User: The target is a DUF4406 domain-containing protein from Campylobacter, and the binder is an 84-residue minibinder.

Target sequence: MRIYIASPYEAMLKKGFSLDEVINEAKKGIKKAKNRFSGDDYIFFSPVIEFGKEHKDMPRDEVMNLCFKELSMCNIIYIPNLIQSKNSDGIKAEMEYAKNNSIKIISEI

Starting binder: MSEEERKARDKEILKELEKLRKKALKKFEKGELTDEDFKEWYKAAYDLNDRASEEAQEIINEFVALIDEQEKKYLAEKKKRESQ

A model of the two together, with the target as the first chain:
């Protein structure tokens, strides 16, 4: 079962956080997911960890399209309550995509 | 880490948060807010959150929500002033 782990990216960058701090927050999200989805049948995907440094200069809408492509291949989106999760437009867009595509939403926000 | 150690660490973190909250509230009352004030508050909250257990993180995130609300007001006032 493949789980998409939503975490803040631009919401943190706009507030003056470094990319390394954004990645660290995403790692907290993975740790929370591993505690919540215990077992050996889960594959966790973090768009921030996988795309955040490699695509840091890519336009936001192009990165979001990559994120939606990956989310479309997941069974669940998990949304941990991280420092800027409630204020993240990217996470709101991912939640809306999941609703429209019948992807299960497990949210702490 | 033991539950007792975690509770003691969270207690210290929440004491630090209360100091940060009091300083922020004084600044809100003065009304002399800057972009740097908000950046400092977000960074301080992040640093506390990074050390906190999930329970303490929820309380820190309530403070972040307060900062977010004040930032919205600050940015709206700034935009209005710039349009005149």
């Amino acid at each position: 079962m493949r789980i998409y782990i939503a975490s803040p990216y631009e919401a943190m960058l706009k507030k003056g956080f470094s990319l390394d701090e954004v990645i660290n927050e995403a790692k907290k999200g993975i740790k929370k997911a591993k505690n919540r989805f215990s077992g050996d049948d889960y594959i966790f995907f973090s768009p921030v960890i996988e795309f955040g440094k490699e695509h840091k200069d890519m336009p936001r809408d192009e990165v979001m399209n990559l994120c939606f492509k990956e989310l479309s291949m997941c069974n669940i989106i998990y949304i941990p309550n991280l420092i800027q999760s409630k204020n993240s437009d990217g996470i709101k867009a991912e939640m809306e995509y999941a609703k429209n595509n019948s992807i299960k939403i497990i949210s702490e926000i | 880490m033991s539950e007792e150690e975690r509770k003691a660490r969270d207690k210290e973190i929440l004491k630090e948060l209360e100091k940060l909250r009091k300083k922020a509230l004084k600044k809100f009352e003065k009304g002399e807010l800057t972009d740097e004030d908000f950046k400092e508050w977000y960074k301080a909250a992040y640093d506390l959150n990074d050390r906190a257990s999930e329970e303490a993180q929820e309380i820190i995130n309530e403070f972040v929500a307060l900062i977010d609300e004040q930032e919205k007001k600050y940015l709206a006032e700034k935009k209005k002033r710039e349009s005149q």

What is the site like?

Reply: It spans helices and loops of the target, with hydrophobic M12, F17 and I83 among charged K15, E21, E25, K28 and K32 and polar N24, N81, Q84 and N87. The binder faces it with helices 2 and 3. All structures and binding effects here are computed, with none measured in a laboratory.

User: What does N61Q do to the starting binder?

Reply: Predicted affinity holds about level. On helix 3, N61 only grazes the target's N81, L82 and I83. The longer glutamine rests against N81, but binder E58 loses its hydrogen bond to that residue, so the changes may cancel. The starting design stays.

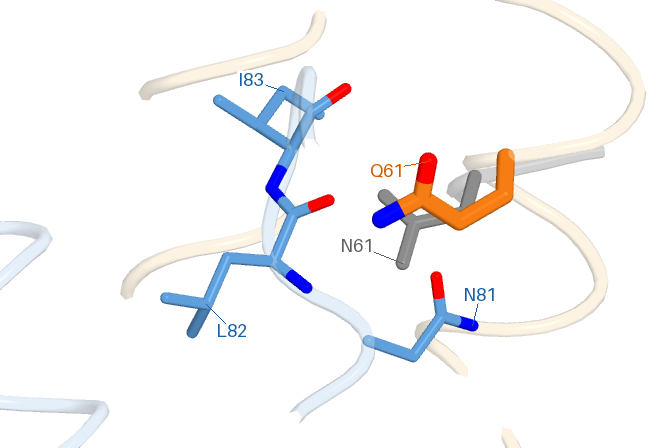
N61Q beside target N81, L82 and I83, with the old side chain gray, the new one orange and target residues blue. The close-ups each come from a single predicted structure, whose polar contacts are dashed; the discussion ignores those that don't recur across predictions.

User: How about E54D/D68E?

Reply: There is no clear predicted change, so neither is kept. On helix 3, position 54 goes from lying against target K32 to forming a salt bridge with it, and binder Q57 gains a hydrogen bond to the same lysine. Position 68 trades its salt bridge with target K15 for a hydrogen bond to Q84 and contact with N87.

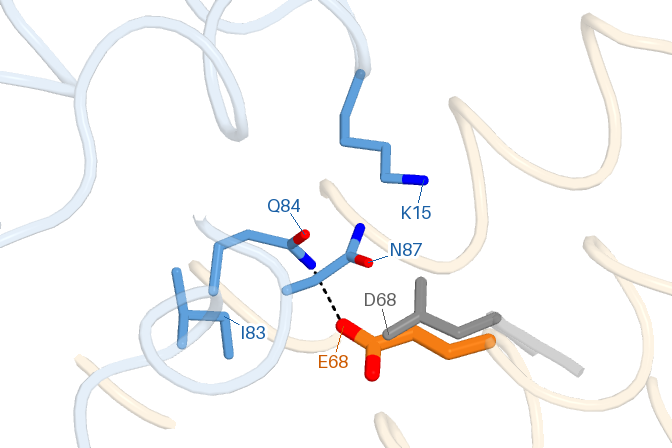
D68E with target K15, I83, Q84 and N87.

User: And D50A/N61D?

Reply: Predicted affinity falls. D50, on helix 2, hydrogen-bonds to target N24 and pairs with K28, and alanine can do neither. N61D adds a charge near the target's N81 loop. Either could hurt, but the variant cannot be placed reliably, so its contacts are unknown.

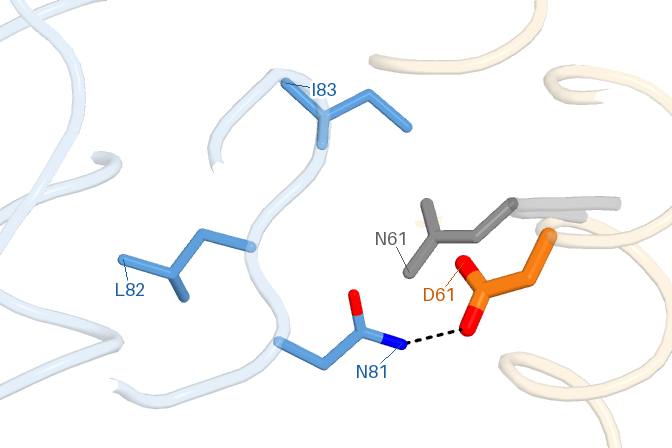
N61D near target N81, L82 and I83.

User: What happens with N49R/V64F?

Reply: It brings a predicted loss. N49 on helix 2 and V64 on helix 3 both lie against target I83. Larger side chains might crowd it, and arginine might repel target K28, but without a dependable modelled arrangement these are guesses.

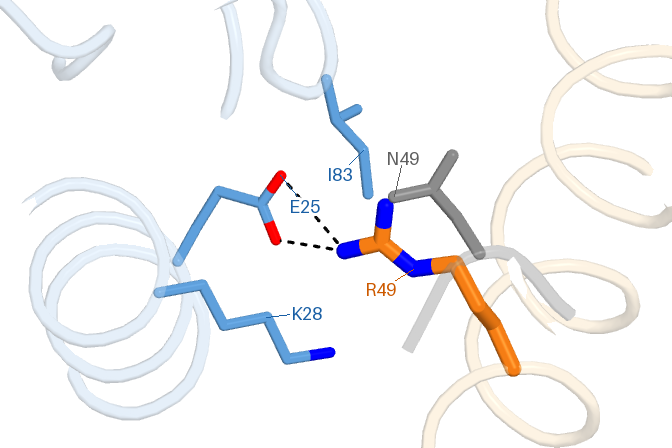
N49R with target E25, K28 and I83.

User: What about D68N?

Reply: Predicted affinity rises sharply, making this the best design so far. Position 68 gives up its salt bridge with target K15, hydrogen-bonds to Q84 and rests against N87. Binder Y42 also loses its hydrogen bond to K15. Glutamate reached the same new partners without a gain, though alongside E54D, which suggests that a neutral amide suits this polar loop better than an acid.

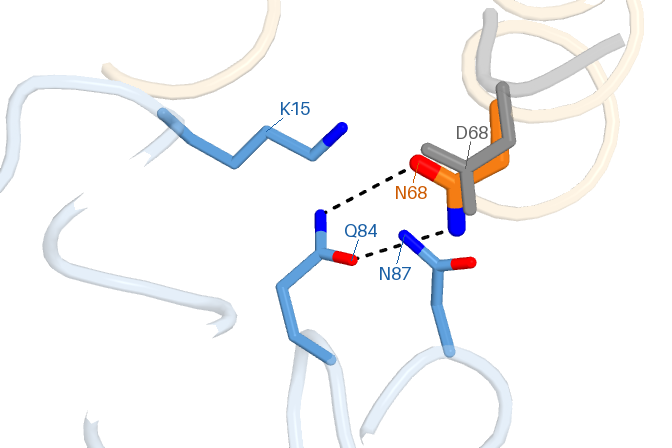
D68N with target K15, Q84 and N87.

User: With D68N carried forward, what does D37T/N49H do?

Reply: Predicted affinity is about the same, and the pair is dropped. Both sit on helix 2, where position 37 has no lasting target contact as either residue. N49 only brushes target K28 and I83, while histidine hydrogen-bonds to the first and leans on the second. Binder K39 also meets target G16, but binder N68 loses contact with N87.

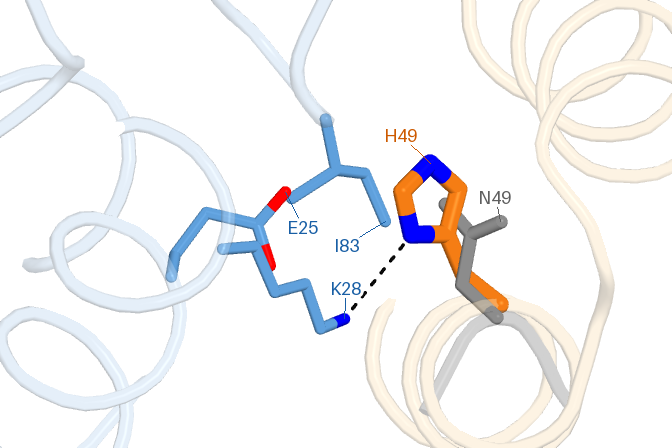
N49H beside target E25, K28 and I83.

User: And K11E/N49H?

Reply: The prediction stays level with the D68N design. Histidine again engages target K28 and I83. Position 11, on helix 1, makes no steady contact with the target before or after the charge reversal.

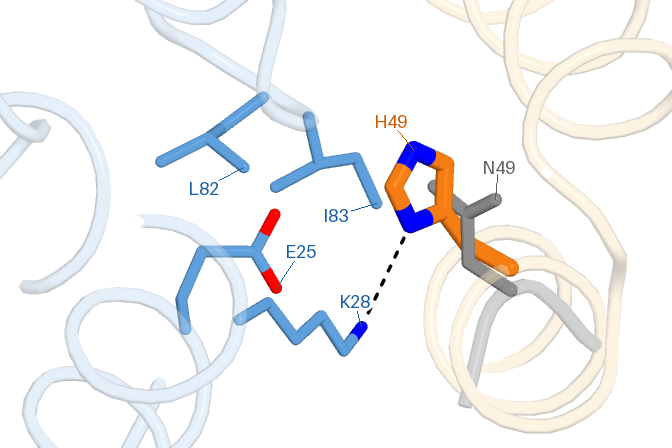
N49H among target E25, K28, L82 and I83.

User: How does Y46K/V64M fare?

Reply: Predicted affinity falls. Y46, on helix 2, lies against target M12, F17, E21 and I83 and hydrogen-bonds to N24. Lysine loses I83 and N24 and forms a salt bridge with E25, but sits near the positive K28. M64 keeps valine's contact with target I83 and adds Q84.

Binder D50 loses its bond to N24 and its packing against K28, and approaches the negative E25. New links from binder N49 to K28 and binder E58 to K32 apparently do not compensate. Losing the ring is a plausible cause, though this pair does not isolate it.

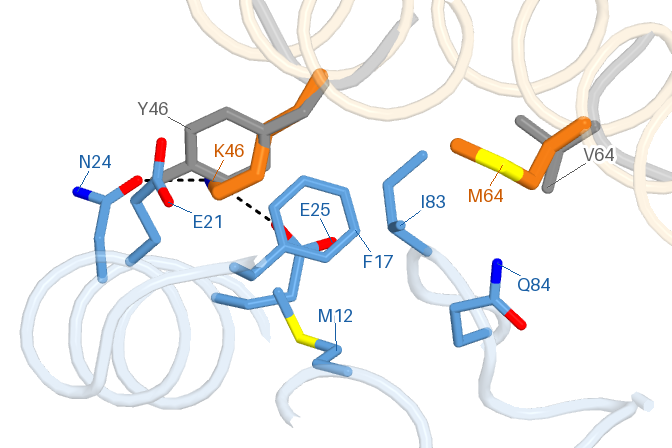
Y46K/V64M with target M12, F17, E21, N24, E25, I83 and Q84.

User: What does Y46V do?

Reply: It causes a large predicted loss. Valine still touches target F17 and I83, but no longer reaches M12, E21 or N24. Binder D50 again loses its bond to N24 and sits close to target E25. The tyrosine seems both to cover this patch and to support its neighbour's hydrogen bond.

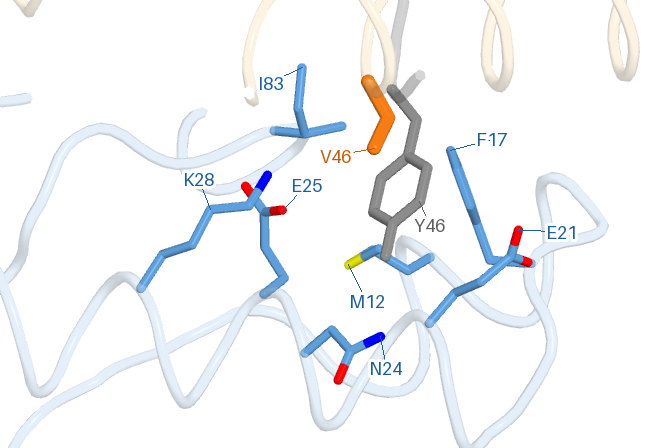
Y46V with target M12, F17, E21, N24, E25, K28 and I83.

User: What about R9M/N49H?

Reply: Predicted affinity hardly moves. Neither arginine nor methionine at position 9, on helix 1, has a stable target contact. Histidine once more bonds to target K28 and touches I83, yet none of its pairings shows a benefit, so added contacts need not improve a design.

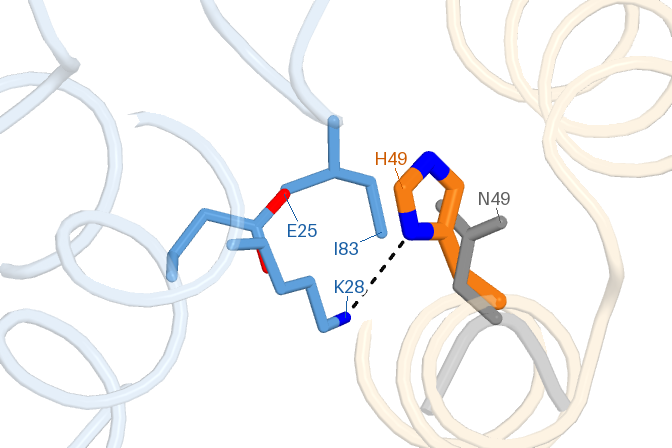
N49H next to target E25, K28 and I83.

User: And E54D alone?

Reply: This is a predicted gain, and D68N/E54D becomes the best design so far. E54 pairs with target K32 but lies near the target's acidic E108. The shorter aspartate keeps the salt bridge without that close approach, and binder Q57 gains a hydrogen bond to K32. Either effect may contribute.

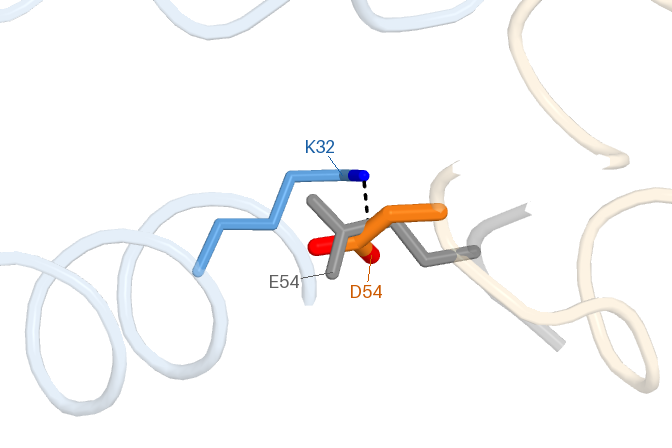
E54D beside target K32.

User: On that design, what does N61R do?

Reply: Predicted affinity falls steeply. Arginine keeps the hydrogen bond that N61 now makes to the backbone of target N81, and also presses against that residue. However, binder D54 and Q57 both lose their links to target K32, and D50 stops packing against target K28. Binder Y42, Y46 and N49 gain contacts with K15, E21 and I83 respectively. The long, positive side chain may shift the binder away from K32.

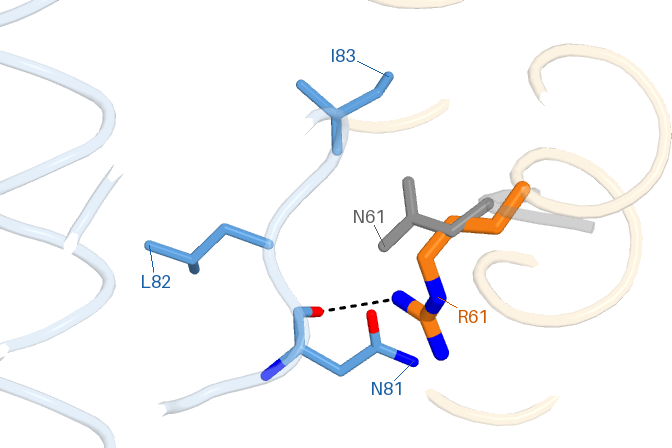
N61R with target N81, L82 and I83.

User: How about A45L/Y46F?

Reply: The predicted loss is large. Position 45, on helix 2, only skims target I83 either way. Phenylalanine keeps the tyrosine's packing and adds target E25, but lacks the hydroxyl for bonding to N24. That points to the hydroxyl, although the bulkier leucine could share the blame.

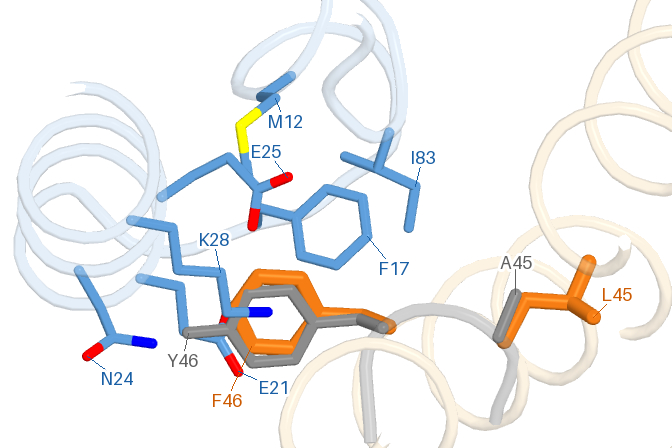
A45L/Y46F with target M12, F17, E21, N24, E25, K28 and I83.

User: What comes of D54N/E58D?

Reply: Predicted affinity is essentially unchanged, so neither is adopted. At position 54, a hydrogen bond to target K32 replaces the salt bridge. One turn along helix 3, D58 keeps the hydrogen bond to target N81, while losing glutamate's packing there and its closeness to E108. A weaker link and reduced repulsion may offset each other.

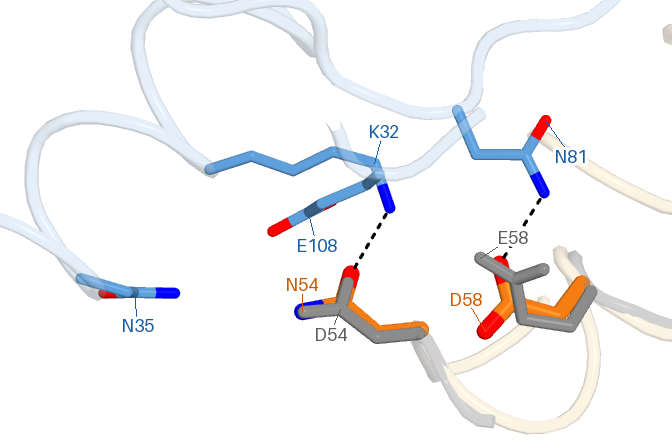
D54N/E58D with target K32, N35, N81 and E108.

User: And D54E/Q57N?

Reply: Neither a gain nor a loss is predicted, and D54 and Q57 stay. Glutamate keeps the salt bridge to target K32 but returns near E108, while the shorter N57 loses the hydrogen bond to K32. The contacts do not explain why undoing the earlier changes costs so little.

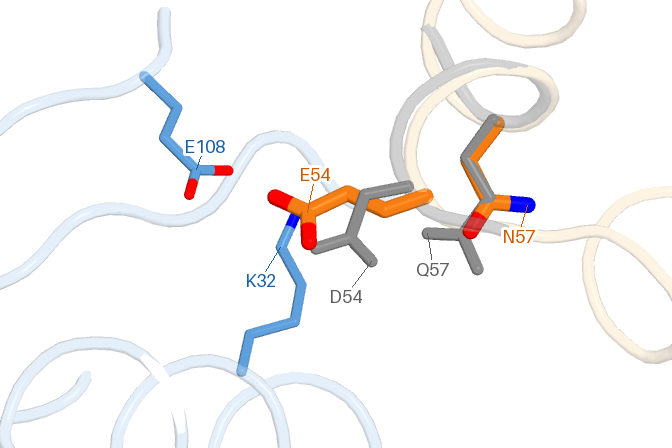
D54E/Q57N with target K32 and E108.

User: What does E58Q do?

Reply: It leaves predicted affinity about where it is. Glutamine removes the negative charge near target E108, but gives up the hydrogen bond to N81 and only grazes it. This may be an even trade, and it is not kept.

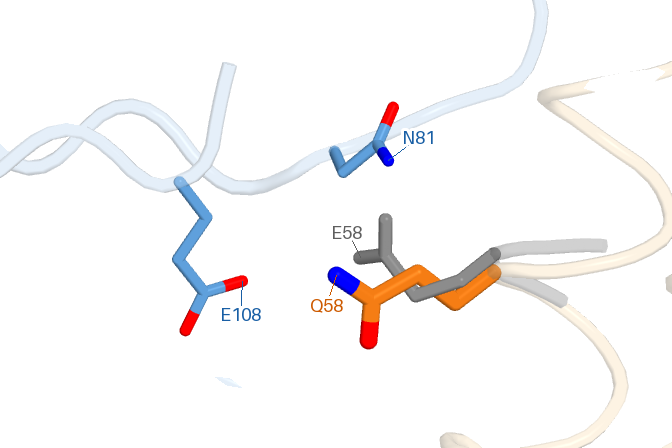
E58Q with target N81 and E108.

User: What about Y42K/N61F?

Reply: Predicted affinity falls a long way. The variant removes the helix 2 ring that lies against target K15 and F17, along with the amide that bonds to the backbone of target N81. No trustworthy placement emerges, so the new contacts and each mutation's share are unknown.

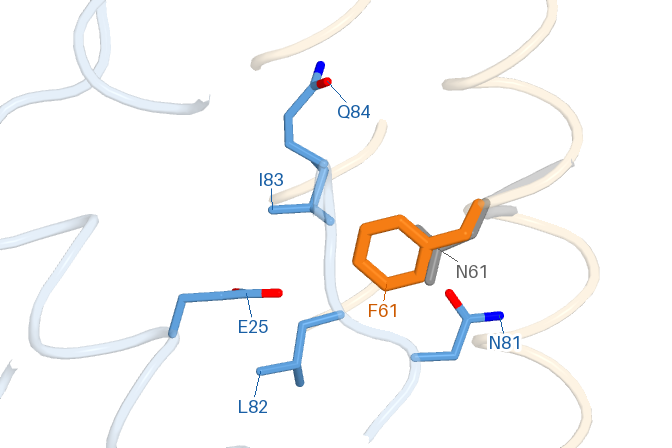
N61F, laid onto the earlier design's pose, with target E25, N81, L82, I83 and Q84.

User: How does K43N/E58D fare?

Reply: Predicted affinity rises, and both mutations join the best design so far. On helix 2, position 43 gives up its salt bridge with target E21 and just brushes F17. D58 keeps the hydrogen bond to target N81 and is no longer close to E108. Less repulsion may help, but E58D gives no gain alongside D54N, and neither mutation is tested alone.

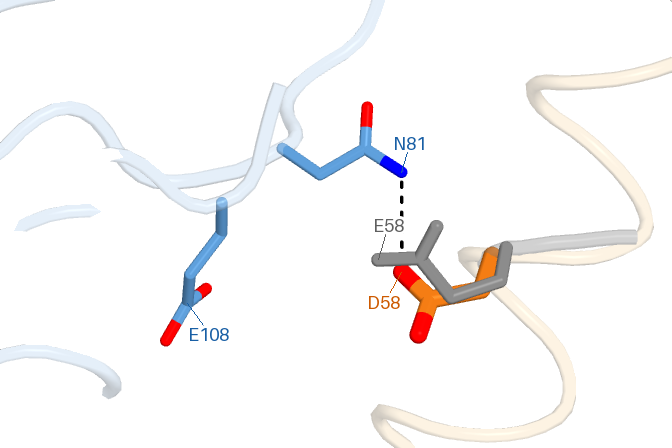
E58D with target N81 and E108.

User: And D50I on that design?

Reply: The result is a predicted loss. Aspartate hydrogen-bonds to target N24 and forms a salt bridge with K28, whereas isoleucine scarcely reaches K28. Binder Y46 also loses its bond to N24, again suggesting that positions 46 and 50 support each other.

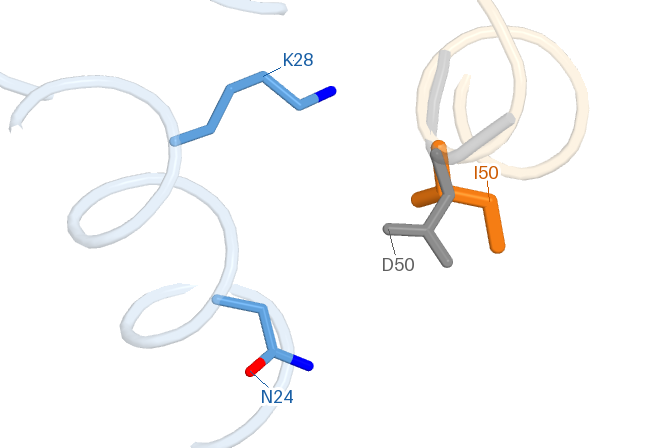
D50I with target N24 and K28.

User: Which design is best overall?

Reply: It is K43N/E54D/E58D/D68N, with a large predicted gain over the start and a confidently modelled interface.

Final binder: MSEEERKARDKEILKELEKLRKKALKKFEKGELTDEDFKEWYNAAYDLNDRASDEAQDIINEFVALINEQEKKYLAEKKKRESQ

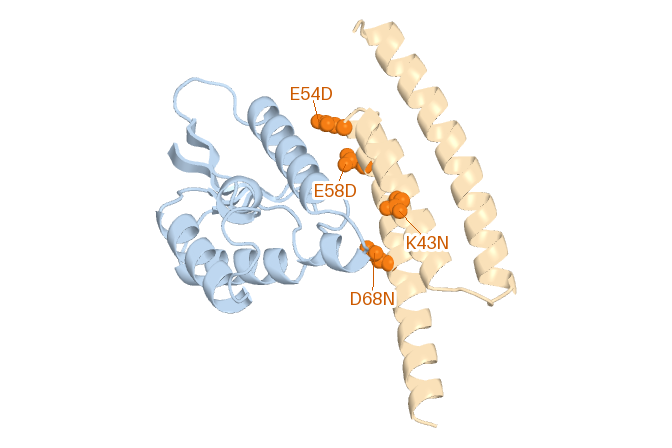
The whole final complex, with the target pale blue, the binder pale orange and side chains that differ from the start as orange spheres.

User: What does this target want from a binder?

Reply: On helix 2, the predictions favor tyrosine at 46, covering target M12, F17, E21 and I83 and bonding to N24, with aspartate at 50 engaging N24 and K28. Binder Y42 against K15 and F17 extends that surface, though it is never changed alone.

On helix 3, they favor compact polar side chains. The clearest case is a neutral asparagine at 68, facing target Q84 and N87. Asparagine at 61 bonds to the backbone of N81, and aspartates at 54 and 58 reach K32 and N81 while avoiding E108, although related residues are tolerated at those two positions. Binder Q57, V64 and E71 complete the interface at target K32, I83 and K15 respectively.

The predictions argue against replacing Y46, making position 50 hydrophobic or putting arginine at 61, and, less certainly, against the added bulk of N49R/V64F. They do not favor salt bridges for their own sake, since the best design gives up those at binder positions 43 and 68.